# Reading an antibody interface with a DUF721 protein

The target is a DUF721 domain-containing protein from an unclassified member of the Parcubacteria group.

Target sequence: MQGISGILKSTFNKRSVLSKQVQSGMIVEFVNELIHEYWGKKGAEQAKAKFIKNKILTIFTVNAGMSQEIKFKQNKILETVNTRFDERVLNQLKIVAGGIDKGDDIP

The binder is an antibody Fv that starts as: VH: EVQLQQSGAELVKPGASVKLSCKASGYTSKFQIIHWVKQRPGRGLEWIGRIFTALGSTKYNLKFKSKATLTVDKPSSTAYMQLSSLTSEDSAVYYCARDHLTSNVEFAYWGQGTTLTVSS VL: QAVVTQESALTTSPGETVTLTCRSSTGAVTTSNYANWVQEKPRHLFTGLIGGTSDRVPGVPARFSGSLIGNKAALTITGAQTEDEAIYFCALLYNSQYVFGGGTKLTVL

Predicted complex (target, then binder):
Amino acid sequence: MQGISGILKSTFNKRSVLSKQVQSGMIVEFVNELIHEYWGKKGAEQAKAKFIKNKILTIFTVNAGMSQEIKFKQNKILETVNTRFDERVLNQLKIVAGGIDKGDDIP
Amino acid sequence: EVQLQQSGAELVKPGASVKLSCKASGYTSKFQIIHWVKQRPGRGLEWIGRIFTALGSTKYNLKFKSKATLTVDKPSSTAYMQLSSLTSEDSAVYYCARDHLTSNVEFAYWGQGTTLTVSS
Amino acid sequence: QAVVTQESALTTSPGETVTLTCRSSTGAVTTSNYANWVQEKPRHLFTGLIGGTSDRVPGVPARFSGSLIGNKAALTITGAQTEDEAIYFCALLYNSQYVFGGGTKLTVL
């Protein structure tokens, strides 16, 4: 009983998960393009999406003002990303003020 | 500004194949979605399919799934649609249309269209 | 197979408000149908106006708005101008496939 159930669960999970690390890098890059589209070159200097973990995308900003701008758009950003990749690839944004360079160290 | 330049008019015989092109210029992104649309004279529009340029992933109108093949050449920002086993029903103007990244508009920017005539 | 239905023709005057509708054969139109509106002017000049029900393409005049009205998607032109004379198509999303309506010919007299 357990073996068949385990096989079925594994099979069903294959199609629902876009789990490739390459796709995660593309999602991060896409969000940085959205930041540029919403807030221009200046905004792209003040905010940067860095990585995804457990469907949470972390965005670092230079200050609380930029963080608030992104918070106002967060539902729109999430909807745009998930629609484009045709799957719920992100559940939320995590916005960290004052740490724009720290994300470079995350494996 | 976004511009979509489509290949020139085609006159082909039944049973042949043709490959139409759609080149994006101006502001471009590898995350664009390119849609293809058919318009016959005096008729509405038919959605053929779309390609997500970043992944090359496609979705098709089931009516066109065995007729059309969508591809992209990322370095040139050019999308292609190949139409196979042509018949007179395939005579139409074919458009590419590009989405807008932030507005969720699927058909924001349009090419000028390519006229395909299938004639014996 | 879903059928998307639009008025075949409407007439309005400059300065008037006109609403074009987009009906689905499968039931009420919702935001999950991601309604798009496209304008066709003579010589096959196509321009996107609205997507995702109500999102306007940047640069499209604010007089164009999208909404859901009475189980239909709607395009409203508030203060129509003579240059708005065109054919307007809607498209609705069903199971990852778009279906276009037949188009509405708008005349502005």

The target site is mostly helical. One stretch mixes hydrophobic Met26, Phe30, Leu34 and Tyr38 with acidic Glu29, Glu33 and Glu37. Another includes Lys76, Glu79, Thr83, Arg84 and Phe85, followed by Asp86 in a loop.

Binder residues carry VH or VL and are numbered sequentially along each chain; all others belong to the target. Each variant is compared with the parent, the best design so far. All structures and binding effects come from computer models, not measurements.

## The VH loops and the VL edge

Problem: What happens when VH Phe31 to His is combined with VH Asp99 to Thr?

Solution: The predicted effect is strongly negative. In the parent, VH Phe31 rests against Met26, Glu29, Phe30 and Glu33, while VH Asp99 forms a salt bridge with Arg84. The variant cannot be placed reliably, and this pair alone cannot separate the mutations' effects.

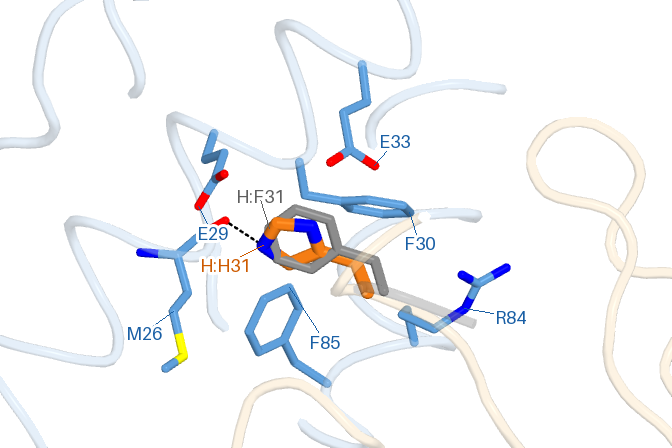
VH Phe31 to His, old side chain gray and new orange, with target Met26, Glu29, Phe30, Glu33, Arg84 and Phe85 in blue. Only one of the repeated predictions is pictured each time, with dashes for its possible hydrogen bonds; only those that persist from model to model count as bonds in the text.

Problem: How does VL Asp55 to Leu fare?

Solution: The predicted effect is neutral, and the parent stays. A salt bridge to Lys76 dwindles to a glancing contact, while VH Leu101 gains a backbone hydrogen bond to Arg84. The bridge may be dispensable, or its loss offset.

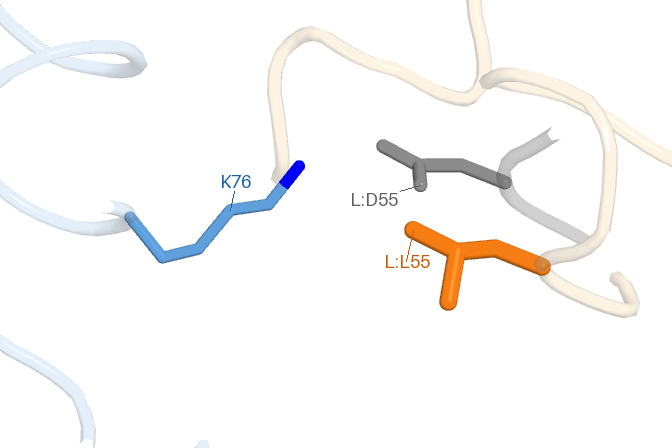
VL Asp55 to Leu beside target Lys76.

Problem: What does VH Leu101 to Gly do?

Solution: The prediction is strongly negative. The leucine only brushes Phe30, Leu34 and their neighbors, yet glycine leaves no dependable pose. Removing the side chain may loosen CDR-H3.

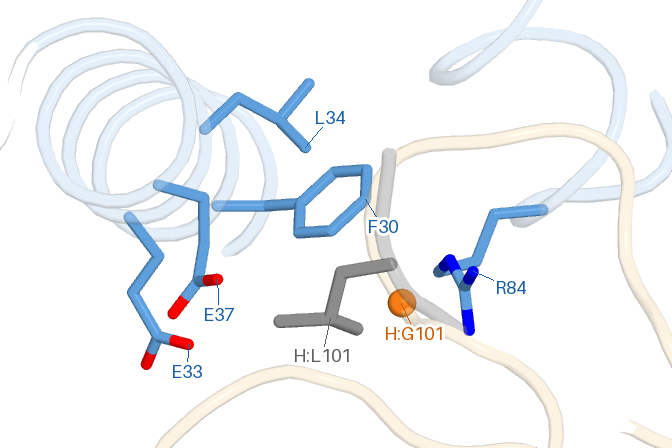
VH Leu101 to Gly, overlaid on the parent's pose, with target Phe30, Glu33, Leu34, Glu37 and Arg84.

Problem: What follows from VH Tyr27 to Lys?

Solution: A large negative effect is predicted. Tyrosine lies against Glu37 and hydrogen-bonds to it; with lysine, the binding geometry is uncertain. A complementary charge apparently cannot replace the ring and hydroxyl.

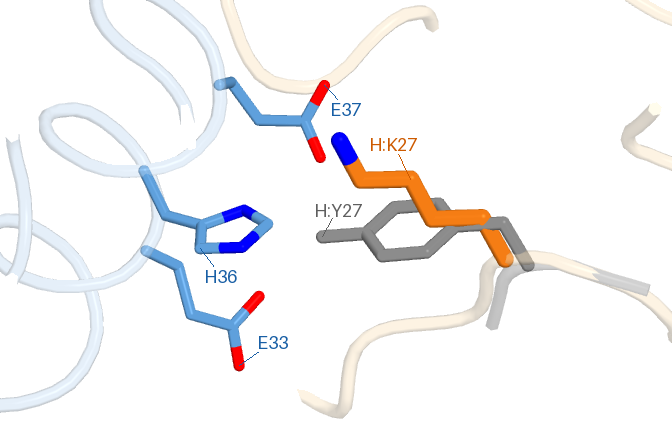
VH Tyr27 to Lys, overlaid on the parent's pose, with target Glu33, His36 and Glu37.

Problem: How does VH Phe52 to Tyr compare?

Solution: Its predicted effect is strongly negative. Phenylalanine sits against Arg84 and Phe85, whereas the variant has no trustworthy placement. The added hydroxyl may be awkward to accommodate.

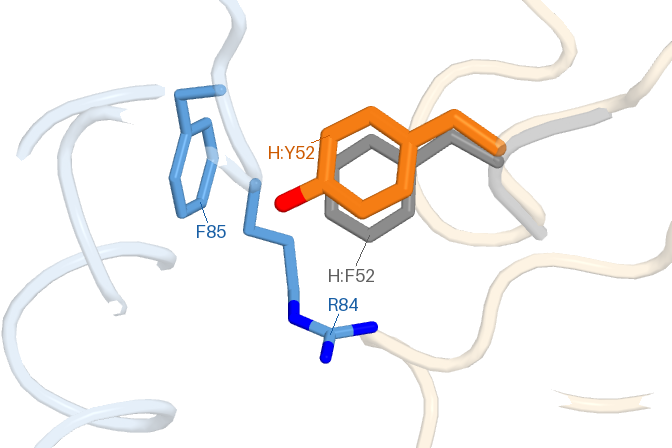
VH Phe52 to Tyr, overlaid on the parent's pose, with target Arg84 and Phe85.

Problem: What comes of VH Phe31 to Ser?

Solution: The computed effect is strongly negative, and no convincing pose emerges. Small, polar serine probably cannot cover the Met26 and Phe30 patch as the phenyl ring does.

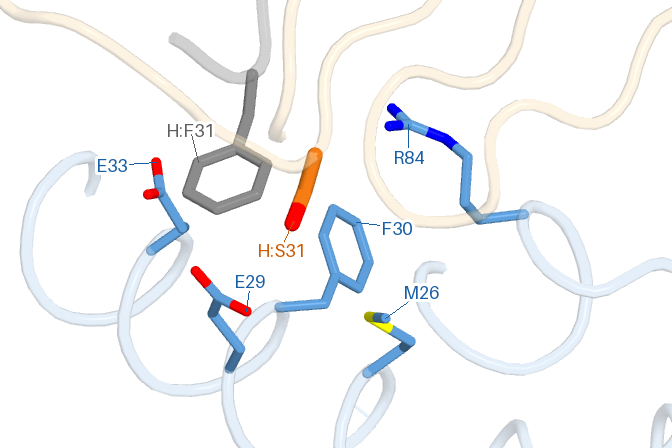
VH Phe31 to Ser with target Met26, Glu29, Phe30, Glu33 and Arg84.

Problem: And VH Phe52 to Ser?

Solution: The predicted effect is negative. This position loses its hold on Arg84 and Phe85. VH Arg50 gains a salt bridge to Asp86, apparently too little to replace the aromatic packing.

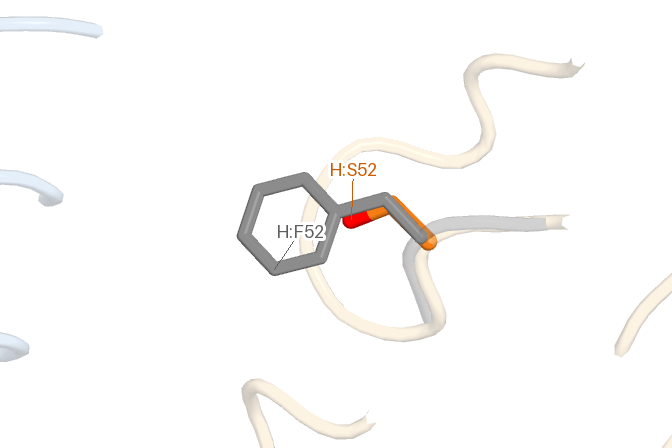
VH Phe52 to Ser, with the parent overlaid on the new pose.

## Along CDR-H3

Problem: What does VH Leu101 to Val change?

Solution: The prediction is strongly negative. Leucine's light contacts give way to an unresolved pose. Since glycine also fares badly, leucine's reach and shape probably matter beyond hydrophobicity alone.

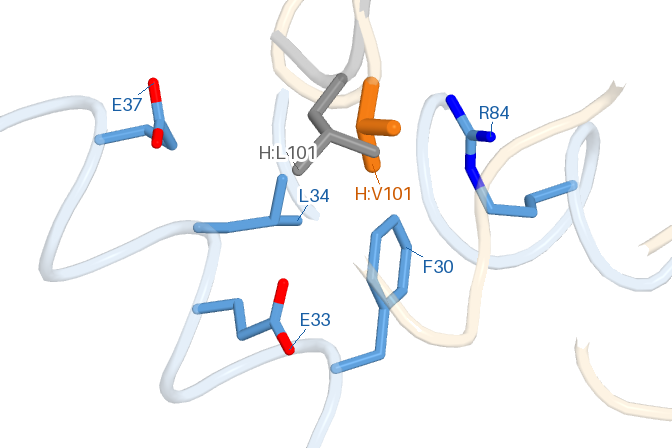
VH Leu101 to Val, overlaid on the parent's pose, with target Phe30, Glu33, Leu34, Glu37 and Arg84.

Problem: How does VH Asn104 to Leu fare?

Solution: The predicted effect is positive, and this variant becomes the parent. Asparagine grazes Lys76 and Glu79; leucine settles against Glu79, plausibly because even glutamate offers nonpolar carbons. VH Leu101 now packs against Phe30 and VL Tyr34 against Thr83, although VH Lys59 loses its salt bridge to Asp86.

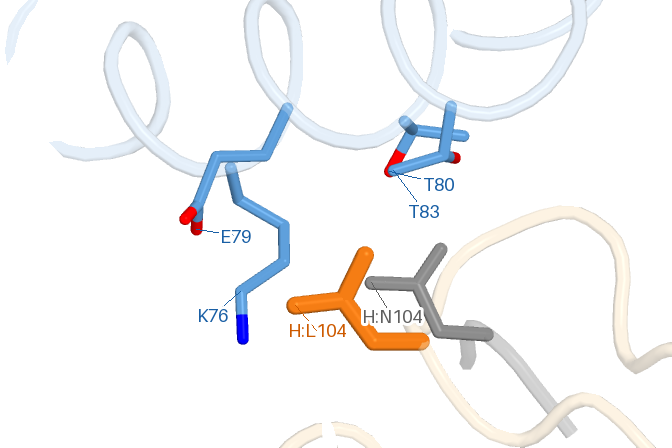
VH Asn104 to Leu with target Lys76, Glu79, Thr80 and Thr83.

## Around target Met26

Problem: What do VH Ala54 to Arg and VH Leu55 to Glu do together?

Solution: Their predicted effect is negative. Arginine improves on alanine's faint Met26 contact and pairs with Glu29, while glutamate keeps Met26 but loses Phe85. VL Tyr34 also leaves Thr83. Lost packing may outweigh the polar gains, which include new bonds to Asp86.

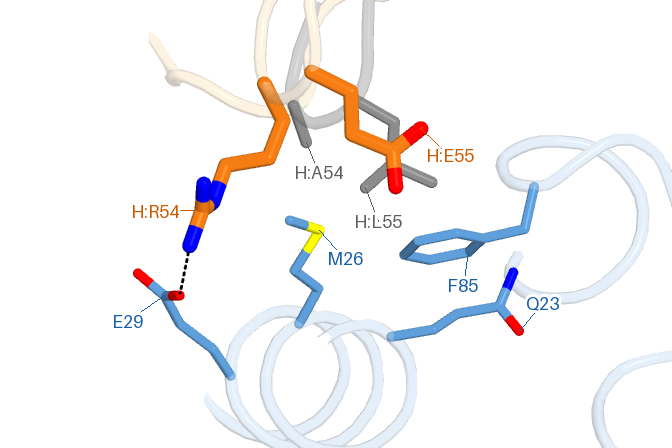
VH Ala54 to Arg and VH Leu55 to Glu with target Gln23, Met26, Glu29 and Phe85.

Problem: What about VH Phe31 to Val with VH Thr102 to Asn?

Solution: A strongly negative effect is predicted. The parent's ring covers Met26 and Phe30, and its threonine meets Glu37 and Tyr38; the variant's contacts cannot be assigned confidently. This fits a need for the phenyl ring, though either mutation could be responsible.

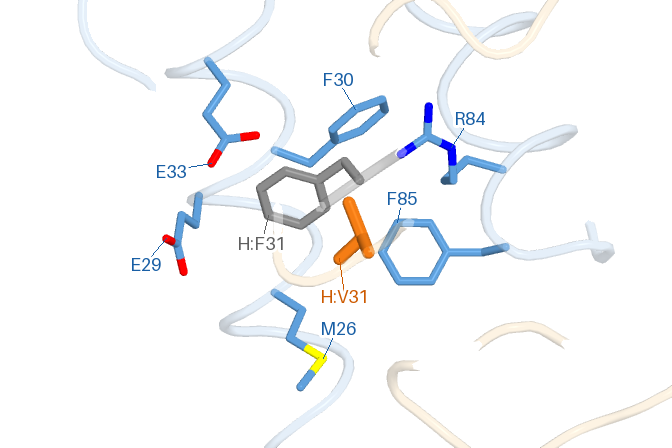
VH Phe31 to Val with target Met26, Glu29, Phe30, Glu33, Arg84 and Phe85.

Problem: What follows from VH Ala54 to Pro?

Solution: The prediction is essentially unchanged, so the parent stays. Proline fits more closely against Met26, and a backbone hydrogen bond to Arg84 shifts from VH Phe31 to VH His100. Closer contact need not bring an advantage.

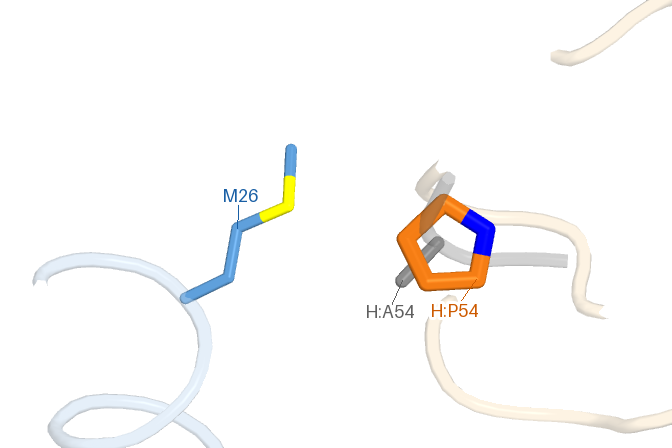
VH Ala54 to Pro beside target Met26.

## Target Arg84 and its surroundings

Problem: How does VH Arg50 to Tyr fare alongside VL Tyr34 to Thr?

Solution: The predicted effect is strongly negative. The VH position trades faint contacts with Thr83 and Arg84 for one with Asp86, and the shorter VL side chain loses Thr83. VH Leu55 also leaves Phe85. Reduced packing is a plausible cause, despite a restored salt bridge from VH Lys59 to Asp86.

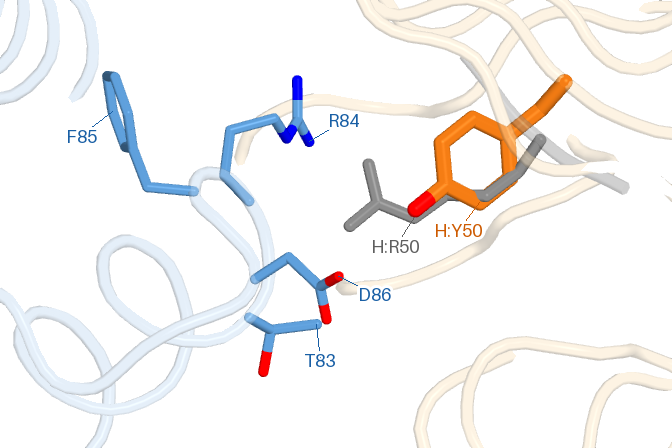
VH Arg50 to Tyr with target Thr83, Arg84, Phe85 and Asp86.

Problem: What does VH Ile33 to Val do?

Solution: The computed effect is positive, making this the new parent. Both side chains lie against Arg84, but VH Arg50, VH His100 and VH Ser103 now form backbone-mediated hydrogen bonds with it, while VH Phe31 loses its own. Trimming one carbon may let the surrounding loops settle closer.

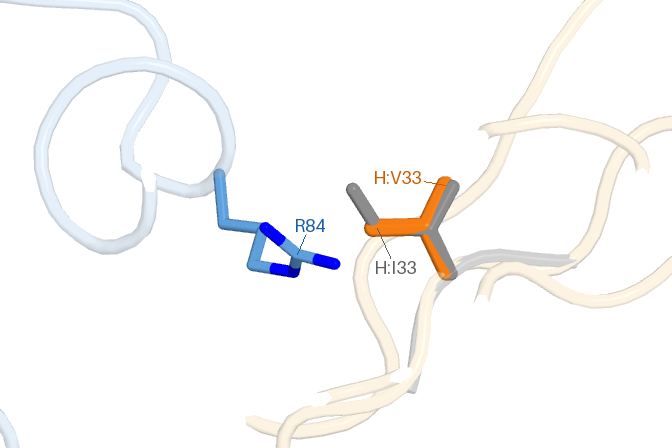
VH Ile33 to Val beside target Arg84, with the previous parent overlaid on the new pose.

Problem: What comes of VH Leu55 to Ala with VH Thr102 to Val?

Solution: The prediction is strongly negative. Alanine keeps Met26 but loses Phe85; valine preserves threonine's contacts and adds Leu34. VH His100 and VH Ser103 lose their bonds to Arg84, while VH Phe31 regains its own. Uncovering Phe85 may again be costly, though neither mutation is tested alone.

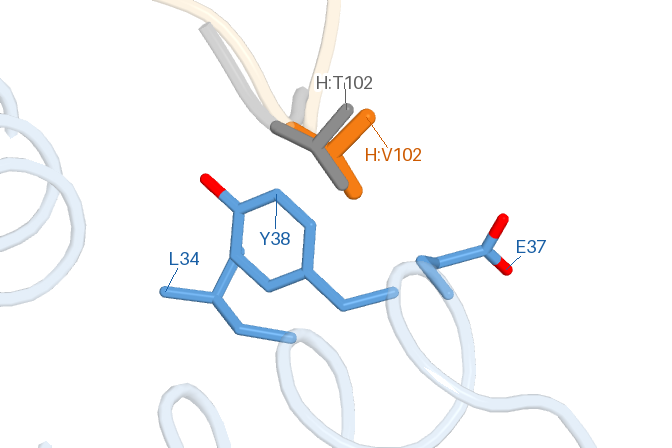
VH Thr102 to Val with target Leu34, Glu37 and Tyr38.

Problem: What happens with VH Phe52 to Tyr and VH Asp99 to Phe?

Solution: A large negative effect is predicted. Tyrosine retains the packing against Arg84 and Phe85, and phenylalanine replaces the salt bridge with packing as VH Glu106 pairs with Arg84 instead. VH Tyr27 loses hydrogen bonds to Glu33 and Glu37, and VH Arg50 its bond to Arg84. Extra bulk may disturb the wider fit.

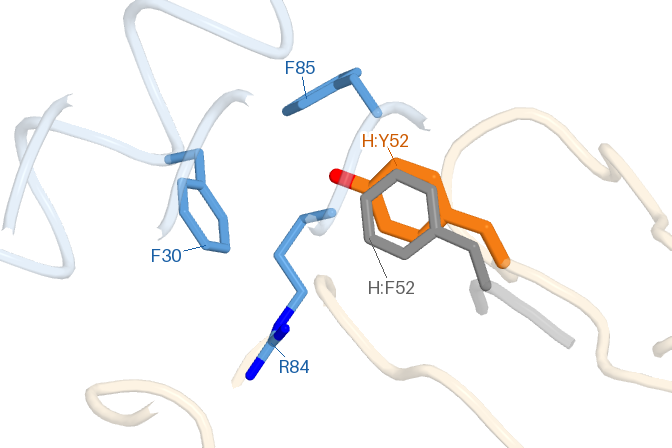
VH Phe52 to Tyr with target Phe30, Arg84 and Phe85.

Problem: How does VH Asp99 to Thr fare with VL Leu93 to Lys?

Solution: The predicted effect is positive, and both mutations are kept. Threonine gives up the salt bridge and only grazes Arg84. Lysine pairs with Asp86, where leucine has no stable contact. VH Leu101 gains packing against Glu37, and VH Leu104 takes over Thr83 from VL Tyr34. Neither mutation earns sole credit, but threonine's acceptability here suggests that VH Phe31 to His is the main liability in the first variant.

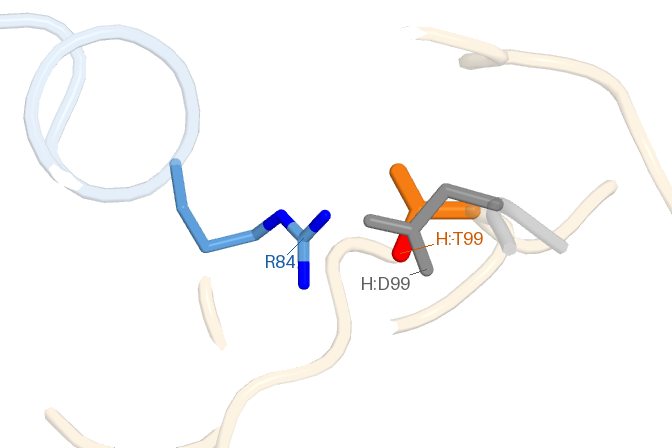
VH Asp99 to Thr beside target Arg84.

## The whole interface

The best design carries VH Ile33 to Val, VH Asp99 to Thr, VH Asn104 to Leu and VL Leu93 to Lys. Its modelled interface is confident, and the predicted effect relative to the start is strongly positive.

Final sequence: VH: EVQLQQSGAELVKPGASVKLSCKASGYTSKFQVIHWVKQRPGRGLEWIGRIFTALGSTKYNLKFKSKATLTVDKPSSTAYMQLSSLTSEDSAVYYCARTHLTSLVEFAYWGQGTTLTVSS VL: QAVVTQESALTTSPGETVTLTCRSSTGAVTTSNYANWVQEKPRHLFTGLIGGTSDRVPGVPARFSGSLIGNKAALTITGAQTEDEAIYFCALKYNSQYVFGGGTKLTVL

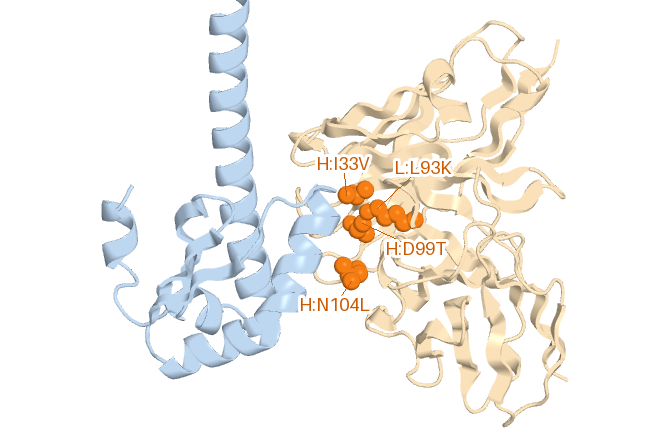
The final complex, target pale blue and binder pale orange, with side chains that differ from the start as orange spheres.

The predictions favor closely fitted hydrophobic side chains: VH Phe31 over Met26 and Phe30, VH Phe52 against Arg84 and Phe85, VH Leu101 beside Phe30, and VH Leu104 against Glu79 and Thr83. VH Leu55 spanning Met26 and Phe85 also seems useful, though that evidence comes from paired mutations.

Around Arg84, they favor compact VH Val33 and backbone hydrogen bonds from CDR-H3. VH Thr99 is favored together with VL Lys93, whose positive charge meets Asp86. They argue against replacing either phenylalanine, shortening VH Leu101, exchanging VH Tyr27 for lysine, or gaining salt bridges at the expense of hydrophobic packing.